The target was UPF0102 protein SAMN02799630_01526, from Bacillales.

Target sequence: MNGRLAGRKQRGALGEAEAADYLRRQGLSIVHRNWRCRTGEIDLVAEEGGVLVFVEVRTRNLNEAFGTPQESVHARKQRKILETAQVYIHMNGRHASQIRFDVISIRIAPDGKLAQLDHIRNALG

Starting nanobody (VHH) binder, numbered sequentially along the chain: QLQLVESGGGLVQAGGSMRLSCAASRNSGILSMGWHRQAPGKQRELVAKIFLTLIYYADSVKGRFTISRDNTKNTVYLQMNSLKVEDTAVYYCAAQLLPGVDLYWGQGTQVTVSS

Computed backbone of the complex, before any changes:
């Protein structure tokens, strides 16, 4: 009776936990998880050497595709990420920090174990 | 890659006003622009900054300084009113681009406020 990895929400939480563990092994500290405001949400906020890093985590099963990156959709998503980061910076007093945006893509095997992790640094711009 | 050219600066009497300008050589990818200053014997400090639409002022200049941007000229301005002797410093324009984390700096312009 063991629990089994059931749904998309549980896999997303596992992916975010795996991403956070990965970032810590790379020397980053995790400042916030699942930070939300009216304009959107940020999966992870981390710091590396004084740089504030906003991280999007994408989690899929091994045989699922990630979303389609079209330029117009990419630009609209980029604007939303930047707007949400702006709110974070204001509410947390981080105006003096340099910032960076990363993506971590994670694939989870059917048994719930991490199958693949790709870290794309400086993913916006 | 990105060049920042500051103008303005000089000598001004306490209580007076001065406007600094910073023109960027390119407009794409600029995440933020702002002004820092370094007074003699002090560390460089952030004075004012525009990040997207968010504007920030150091407490020491709130109400006296105004930062603004002309997107058609890729230029940021610092209007400094009610100047005090303690505002004397070298003022540097700074910008951050995407992608990347590096700050780009102008050459600095001296502002001297005499009593």
């Amino acid at each position: 009776m063991n629990g089994r990895l059931a749904g998309r929400k549980q896999r997303g939480a596992l992916g975010e936990a795996e991403a956070a563990d990965y970032l810590r092994r790379q020397g980053l500290s995790i400042v916030h998880r699942n930070w939300r405001c009216r304009t959107g949400e940020i999966d992870l906020v981390a710091e590396e050497g004084g740089v504030l890093v906003f991280v999007e985590v994408r989690t899929r099963n091994l045989n699922e595709a990630f979303g389609t990156p079209q330029e117009s959709v990419h630009a609209r998503k980029q604007r939303k990420i930047l707007e949400t980061a702006q709110v974070y910076i204001h509410m947390n007093g981080r105006h003096a920090s340099q910032i960076r945006f990363d993506v971590i893509s994670i694939r989870i095997a059917p048994d719930g174990k991490l199958a693949q992790l790709d870290h794309i640094r400086n993913a916006l711009g | 890659q990105l060049q920042l050219v500051e103008s303005g600066g000089g000598l001004v009497q306490a209580g007076g006003s001065m406007r600094l300008s910073c023109a960027a050589s390119r407009n794409s990818g600029i995440l933020s622009m702002g002004w820092h200053r370094q007074a003699p014997g002090k560390q460089r400090e952030l004075v004012a900054k525009i990040f997207l639409t968010l504007i920030y002022y150091a407490d020491s200049v709130k109400g006296r300084f105004t930062i603004s941007r002309d997107n058609t000229k890729n230029t940021v301005y610092l209007q400094m009113n009610s100047l005090k002797v303690e505002d004397t410093a070298v003022y540097y324009c700074a910008a951050q681009l995407l992608p990347g984390v590096d700050l780009y700096w102008g050459q600095g312009t001296q502002v001297t406020v005499s009593s």

All structures and binding effects described here were computed rather than measured, and would need experimental confirmation.

The first design carried L52V, and following this substitution the binder was predicted to bind the target more strongly. In the binder's CDR2 loop, Leu52 had rested against Leu82 and Gln86 on a target helix, and Val52 kept both contacts. The shorter, branched side chain may have fitted more easily, although the contacts alone did not explain the gain. This design became the incumbent, the best so far and the base for further substitutions.

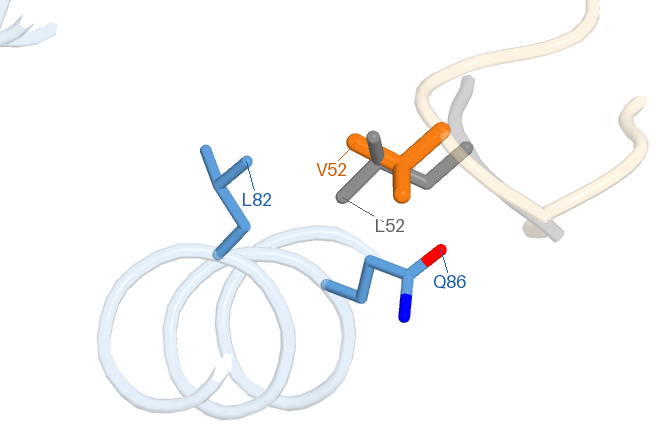
L52V beside target Leu82 and Gln86, with the old side chain gray, the new one orange and the target's residues blue. Only one of the repeated predictions is pictured each time, with dashes for its possible hydrogen bonds; only those that persist from model to model count as bonds in the text.

The predicted outcome of L54M with V101E was a large loss of binding. Binder Leu54 in CDR2 had lain against target Gln86, Ile89, His90 and His95, while Val101 in CDR3 had touched target Arg100 and made a backbone hydrogen bond to Gln98. The new design could not be placed reliably on the target, so neither the flexible methionine nor the charged glutamate could be singled out. The incumbent stayed.

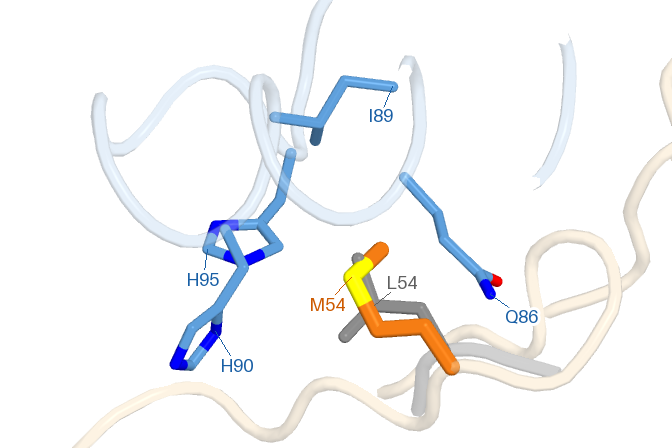
L54M, shown with target Gln86, Ile89, His90 and His95.

After L31S and L54V, the computed affinity was far lower, and both were dropped. Binder Leu31 in CDR1 had touched target Ile99, and Leu54 had covered part of the target helix. Both substitutions removed hydrophobic surface, a plausible cause of the loss, but no dependable model of the complex emerged to show which mattered more.

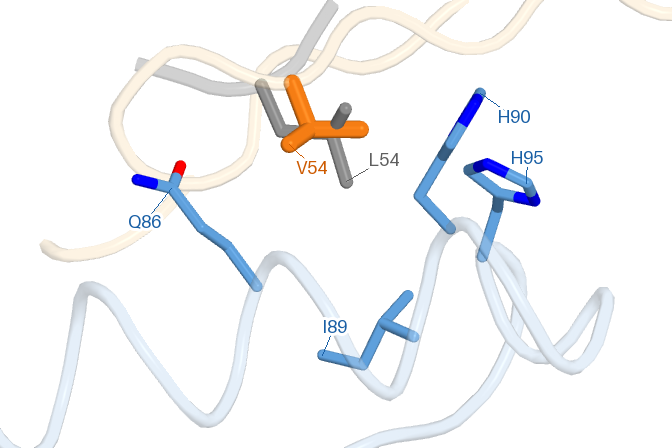
L54V, shown with target Gln86, Ile89, His90 and His95.

Judged by the prediction, L103S made no real difference to binding. Leu103 in the binder's CDR3 had leaned on target Gln98, whereas Ser103 hydrogen-bonded to it, and binder framework residue Leu46 gained a contact with target His95. Glutamine offers both a short carbon chain and a polar amide, which may explain why either partner served. The incumbent kept Leu103.

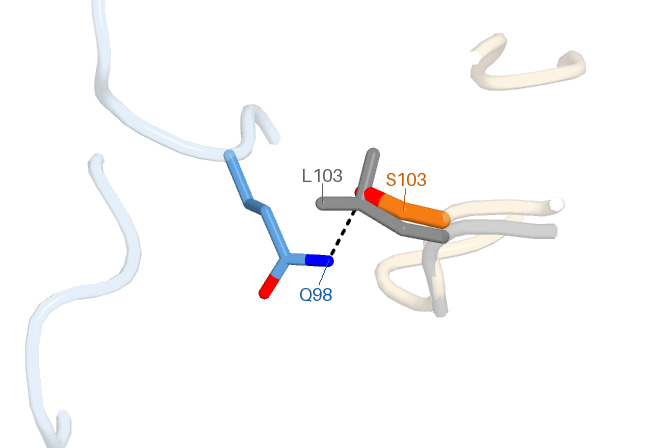
L103S next to target Gln98.

As a result of G100V and V101P, the predicted affinity increased. Binder Pro101 preserved the backbone hydrogen bond to target Gln98 and the contact with Arg100, and also reached target Val51. Binder position 100 remained peripheral, with valine only grazing target Asn122. Proline may have steadied CDR3 while presenting a nonpolar ring to the target's strands, but the two substitutions were not tested separately. Both entered the new incumbent alongside L52V.

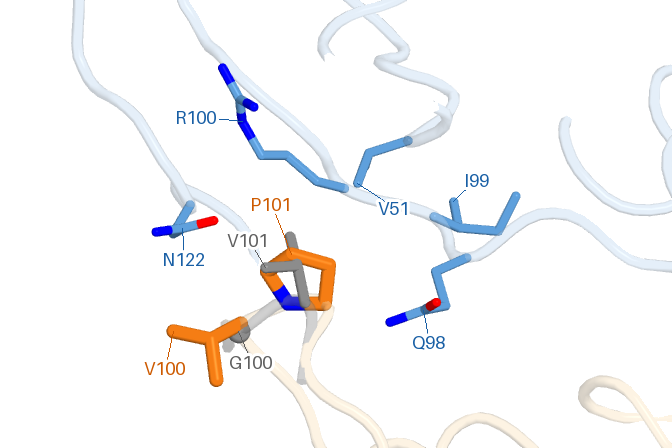
V101P and G100V among target Val51, Gln98, Ile99, Arg100 and Asn122.

Following Y56T, the binder was expected to bind more weakly. Thr56 in CDR2 still touched target His95, as tyrosine had, but binder Val52 lost its contact with target Leu82, and binder Leu98 parted from target Gly125. A broad aromatic ring probably supported the histidine, and the binder's overall seating, better than a small threonine. Tyr56 was retained.

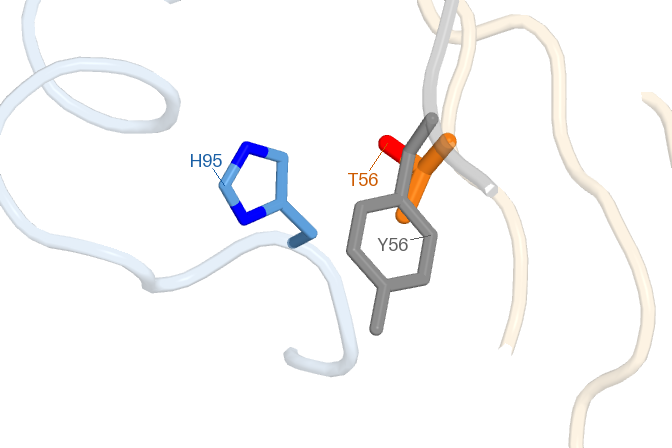
Y56T next to target His95.

The modelled outcome of F51V with P101G was a severe loss of binding. Binder Phe51 had bridged Gln86 and Ile89 of the target helix and Ile99 of a strand, while Pro101 had sat against target Val51 and Arg100. Valine has less reach than phenylalanine, and glycine loosens a loop, so either could have done harm. No trustworthy bound arrangement was found, and the incumbent stood.

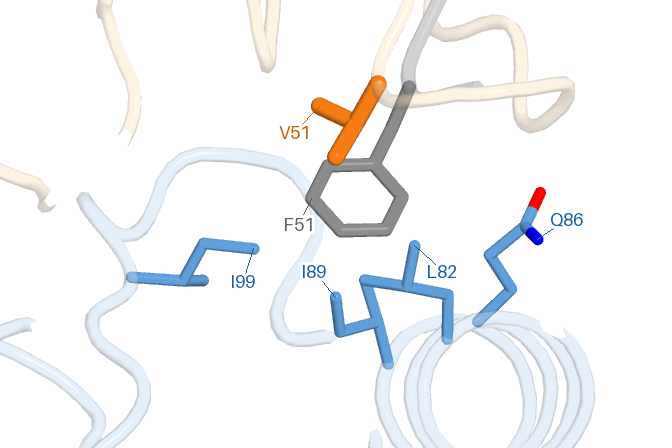
F51V, shown with target Leu82, Gln86, Ile89 and Ile99.

After F51I and V52Y, the predicted affinity was about the same. Binder Ile51 kept target Ile89 and gained His95, but gave up Gln86 and Ile99. The larger Tyr52 added target Glu83 to Leu82 and Gln86. Elsewhere, binder Leu31, Leu46 and Gln96 picked up target Ile99, His95 and Gln98, respectively. These additions may have offset the missing phenylalanine ring, but the design did not displace the incumbent.

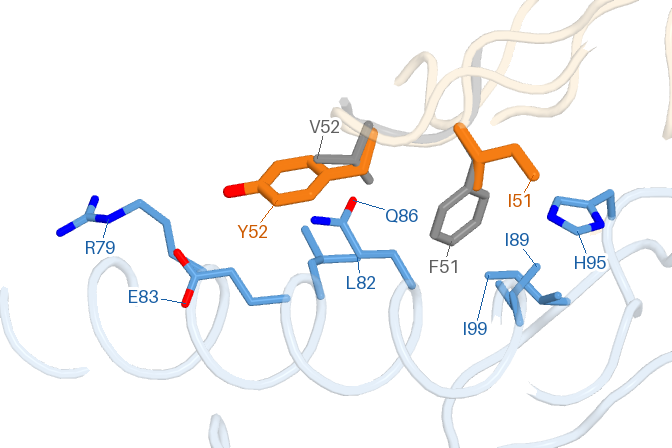
F51I and V52Y among target Arg79, Leu82, Glu83, Gln86, Ile89, His95 and Ile99.

As a result of T53Y and L54G, the computed affinity fell sharply. Binder Thr53 had hydrogen-bonded to target Gln86 through both side chain and backbone, and Leu54 through its backbone. All these bonds disappeared: Tyr53 lay against target Glu83, and Gly54 scarcely reached Gln86, with no side chain to cover Ile89, His90 or His95. Binder Val52 also lost Gln86, suggesting that CDR2 had loosened from the helix. Neither substitution was kept.

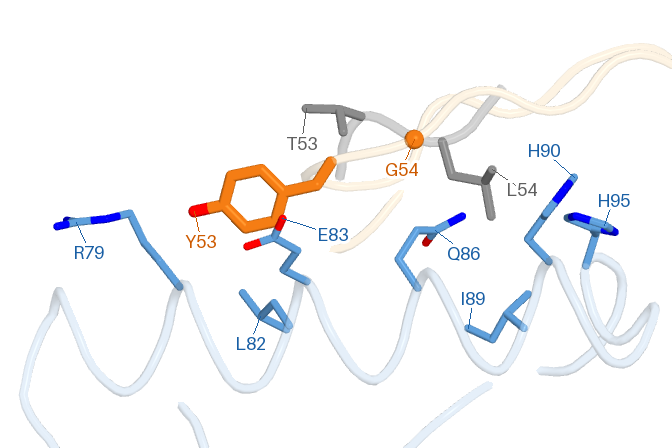
L54G and T53Y among target Arg79, Leu82, Glu83, Gln86, Ile89, His90 and His95.

On the computed evidence, Q96N with P99S was a large loss for binding, and the pair was set aside. In CDR3, the shorter Asn96 still hydrogen-bonded to the backbone of target Ile99, and Ser99 touched target Gly125 where proline had touched Asn122. Binder Leu31 even gained target Ile99 and Phe101, and binder Leu98 gained target Leu124. The contacts therefore did not account for the result.

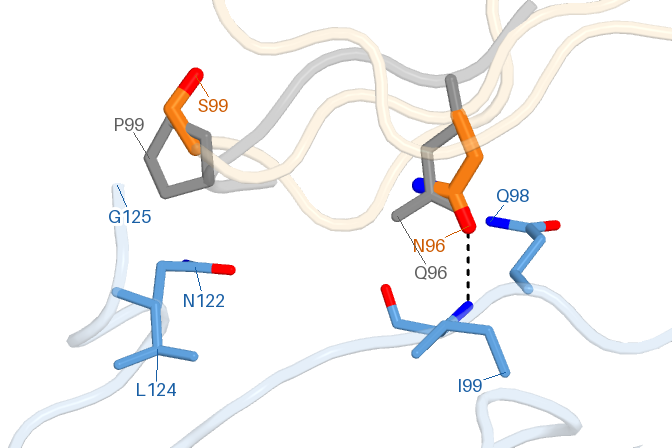
Q96N and P99S among target Gln98, Ile99, Asn122, Leu124 and Gly125.

Following L31D, the binder was predicted to bind far more weakly. In the incumbent, Leu31 had only brushed target Leu82 and Ile99, and Asp31 stayed marginally in touch with Leu82. Contacts also shifted in CDR3, where Leu98 exchanged target Gly125 for Ile99 and Pro101 lost target Val51. Placing a charge beside nonpolar side chains was probably costly, even at a position with so little direct contact. Leu31 remained.

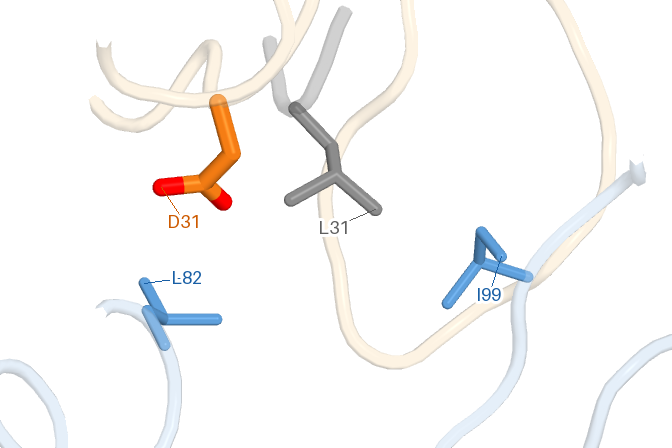
L31D near target Leu82 and Ile99.

The expected outcome of L54I with L103V was a large loss of binding. Binder Ile54 kept the backbone hydrogen bond to target Gln86 and still touched Gln86 and His90, but no longer Ile89 or His95. Binder Val103 met target Gln98 as leucine had. Since position 103 had already tolerated serine, the likelier cause was isoleucine, which has leucine's size but branches closer to the backbone. The incumbent was unchanged.

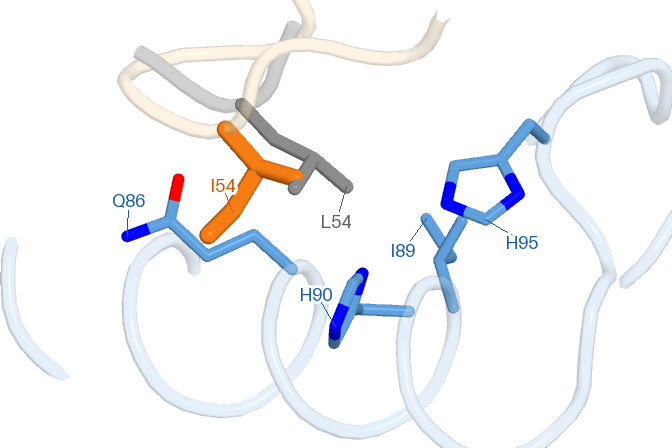
L54I, shown with target Gln86, Ile89, His90 and His95.

After L103Q, the modelled affinity was essentially the same. Binder Gln103 made only a glancing contact with target Gln98, and binder Leu46 again gained target His95. Together with L103S, this suggested that the leucine's contact contributed little or was easily compensated. The substitution was not carried forward.

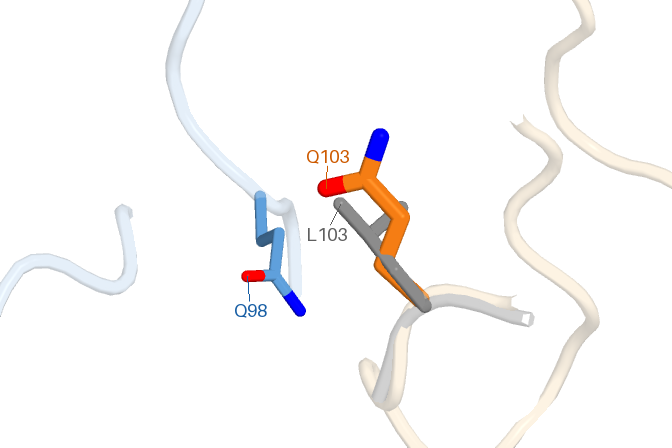
L103Q next to target Gln98.

As a result of Y56Q and D102Y, the predicted affinity decreased greatly. The first substitution removed the binder's aromatic partner for target His95, and the second put a bulky ring where binder Asp102 had hardly met target Gln98. The earlier loss with Y56T made position 56 a reasonable suspect, but the complex was too uncertain to divide the blame. Both were discarded.

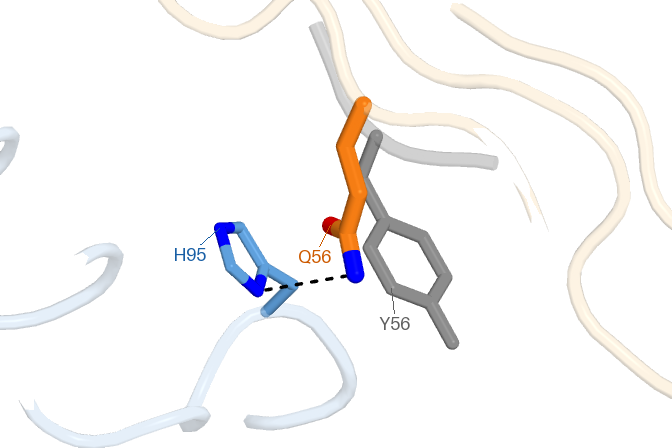
Y56Q, shown with target His95.

According to the prediction, P101D was a loss for binding. Binder Asp101 gave up proline's close fit against target Val51 and Arg100, along with the backbone hydrogen bond to Gln98, and merely skirted Gln98, Arg100 and Asn122. No salt bridge formed despite the nearby arginine. This site apparently preferred a compact nonpolar residue to a complementary charge, and Pro101 stayed.

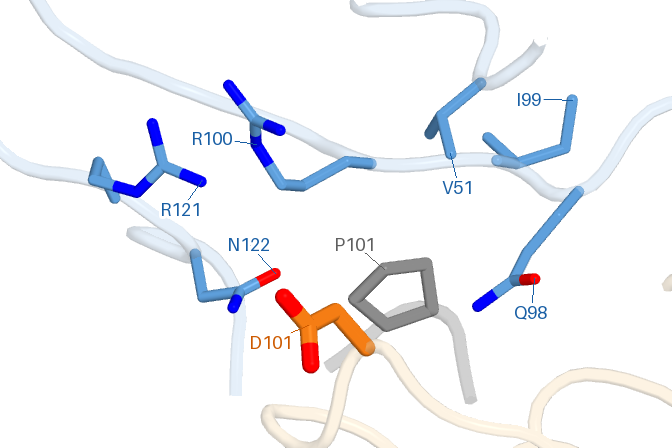
P101D among target Val51, Gln98, Ile99, Arg100, Arg121 and Asn122.

Following V52D, the binder was computed to bind much more weakly. Binder Asp52 formed a salt bridge with target Arg79 and a hydrogen bond to Gln86, but abandoned Leu82, which leucine, valine and tyrosine had each been able to touch. The new polar bonds probably could not repay the lost hydrophobic contact and the cost of stripping water from a carboxylate. The incumbent kept Val52.

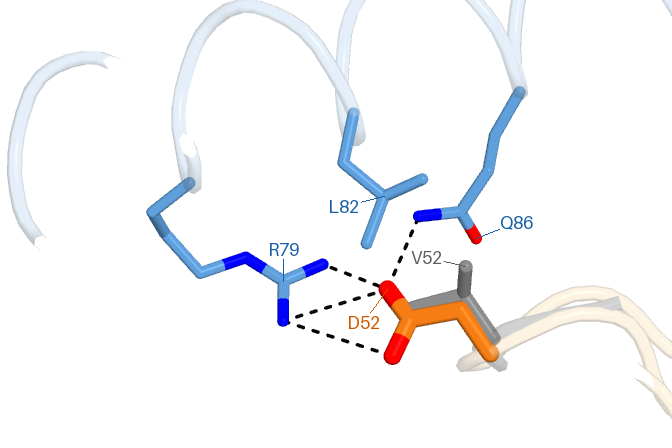
V52D beside target Arg79, Leu82 and Gln86.

The predicted outcome of P99S with V100G was a gain in binding. Binder Ser99 touched target Gly125 in place of Asn122, and the restored Gly100 only grazed Asn122. Binder Leu31 now lay against target Ile99 and Phe101, and binder Gln96 against Ile99. A more flexible stretch ahead of Pro101 may have let the loops settle closer. Because P99S had fared badly alongside Q96N with Val100 present, either Asn96 had caused that loss or serine needed glycine beside it. This design became the incumbent.

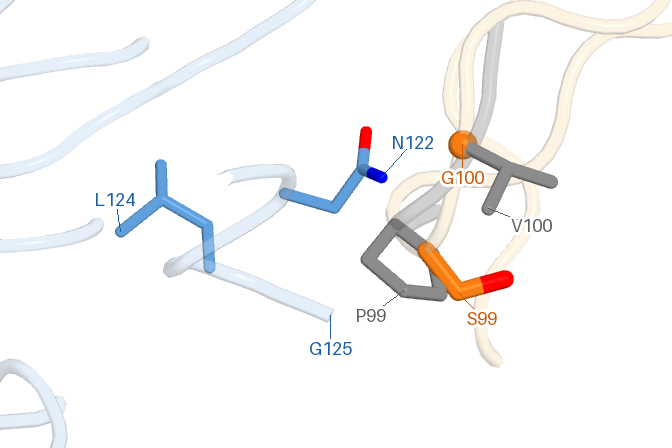
P99S and V100G beside target Asn122, Leu124 and Gly125.

After T53E and L54S, the computed affinity was lower. Both binder positions kept their backbone hydrogen bonds to target Gln86, but Glu53 lacked threonine's side-chain bond, and Ser54 did not reach target Ile89, His90 or His95. Binder Lys49 also lost a hydrogen bond to the backbone of target Ser97. The surviving backbone bonds may explain why the loss was milder than with T53Y and L54G. The pair was not adopted.

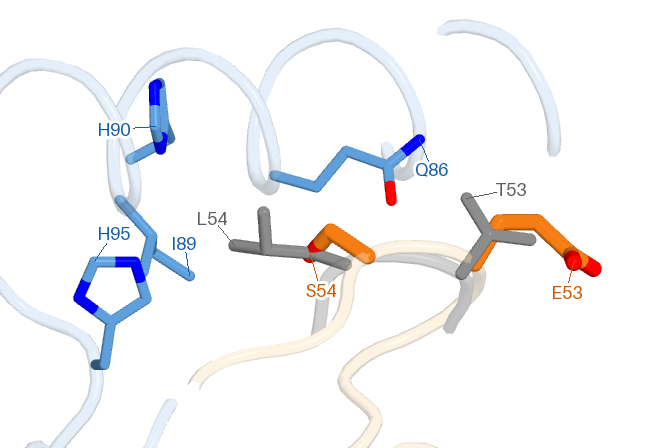
L54S and T53E beside target Gln86, Ile89, His90 and His95.

As modelled, V52G with D102E was a loss for binding, and the incumbent remained. Binder Gly52 lost target Leu82 and scarcely met Gln86, while nearby Leu54 lost its backbone hydrogen bond to Gln86. Binder Glu102 was as marginal to target Gln98 as aspartate had been. The contacts thus pointed to the missing valine side chain, although its effect was not isolated.

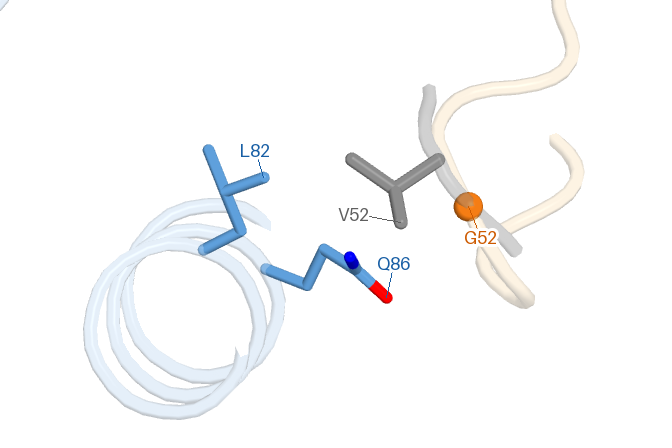
V52G beside target Leu82 and Gln86.

The best design overall was the one produced by P99S with V100G. It differed from the start by L52V, P99S and V101P, since position 100 had returned to glycine. It was predicted to bind far better than the starting design, and its interface was modelled with confidence.

Final sequence: QLQLVESGGGLVQAGGSMRLSCAASRNSGILSMGWHRQAPGKQRELVAKIFVTLIYYADSVKGRFTISRDNTKNTVYLQMNSLKVEDTAVYYCAAQLLSGPDLYWGQGTQVTVSS

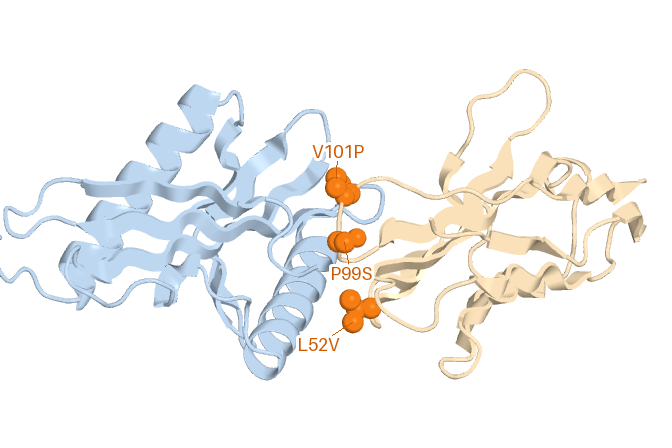
The whole final complex, with the target pale blue, the binder pale orange and the side chains that differ from the start as orange spheres.

Taken together, the predictions favored a binder that gripped the target helix around Gln86 with CDR2. The preferred binder residues there were Phe51 to span target Ile89 and Ile99, a compact hydrophobic Val52 against Leu82, Thr53 to hydrogen-bond with Gln86, Leu54 to cover Ile89, His90 and His95, and an aromatic Tyr56 beside His95. Isoleucine at 51 paired with tyrosine at 52 was a comparable alternative. Every design that replaced Leu54 fared worse, although each also carried a second substitution.

Against the target's strands and C-terminal end, the predictions favored nonpolar binder residues at 31 and 98, Gln96 bonded to the backbone of target Ile99, and a small, flexible Ser99 and Gly100 leading into Pro101, which fitted against target Val51 and Arg100. Binder position 103 tolerated polar replacements. The changes to avoid were aspartate at binder positions 31, 52 or 101, even with a target arginine nearby, and substitutions that stripped CDR2 of its hydrophobic surface or its hydrogen bonds to target Gln86.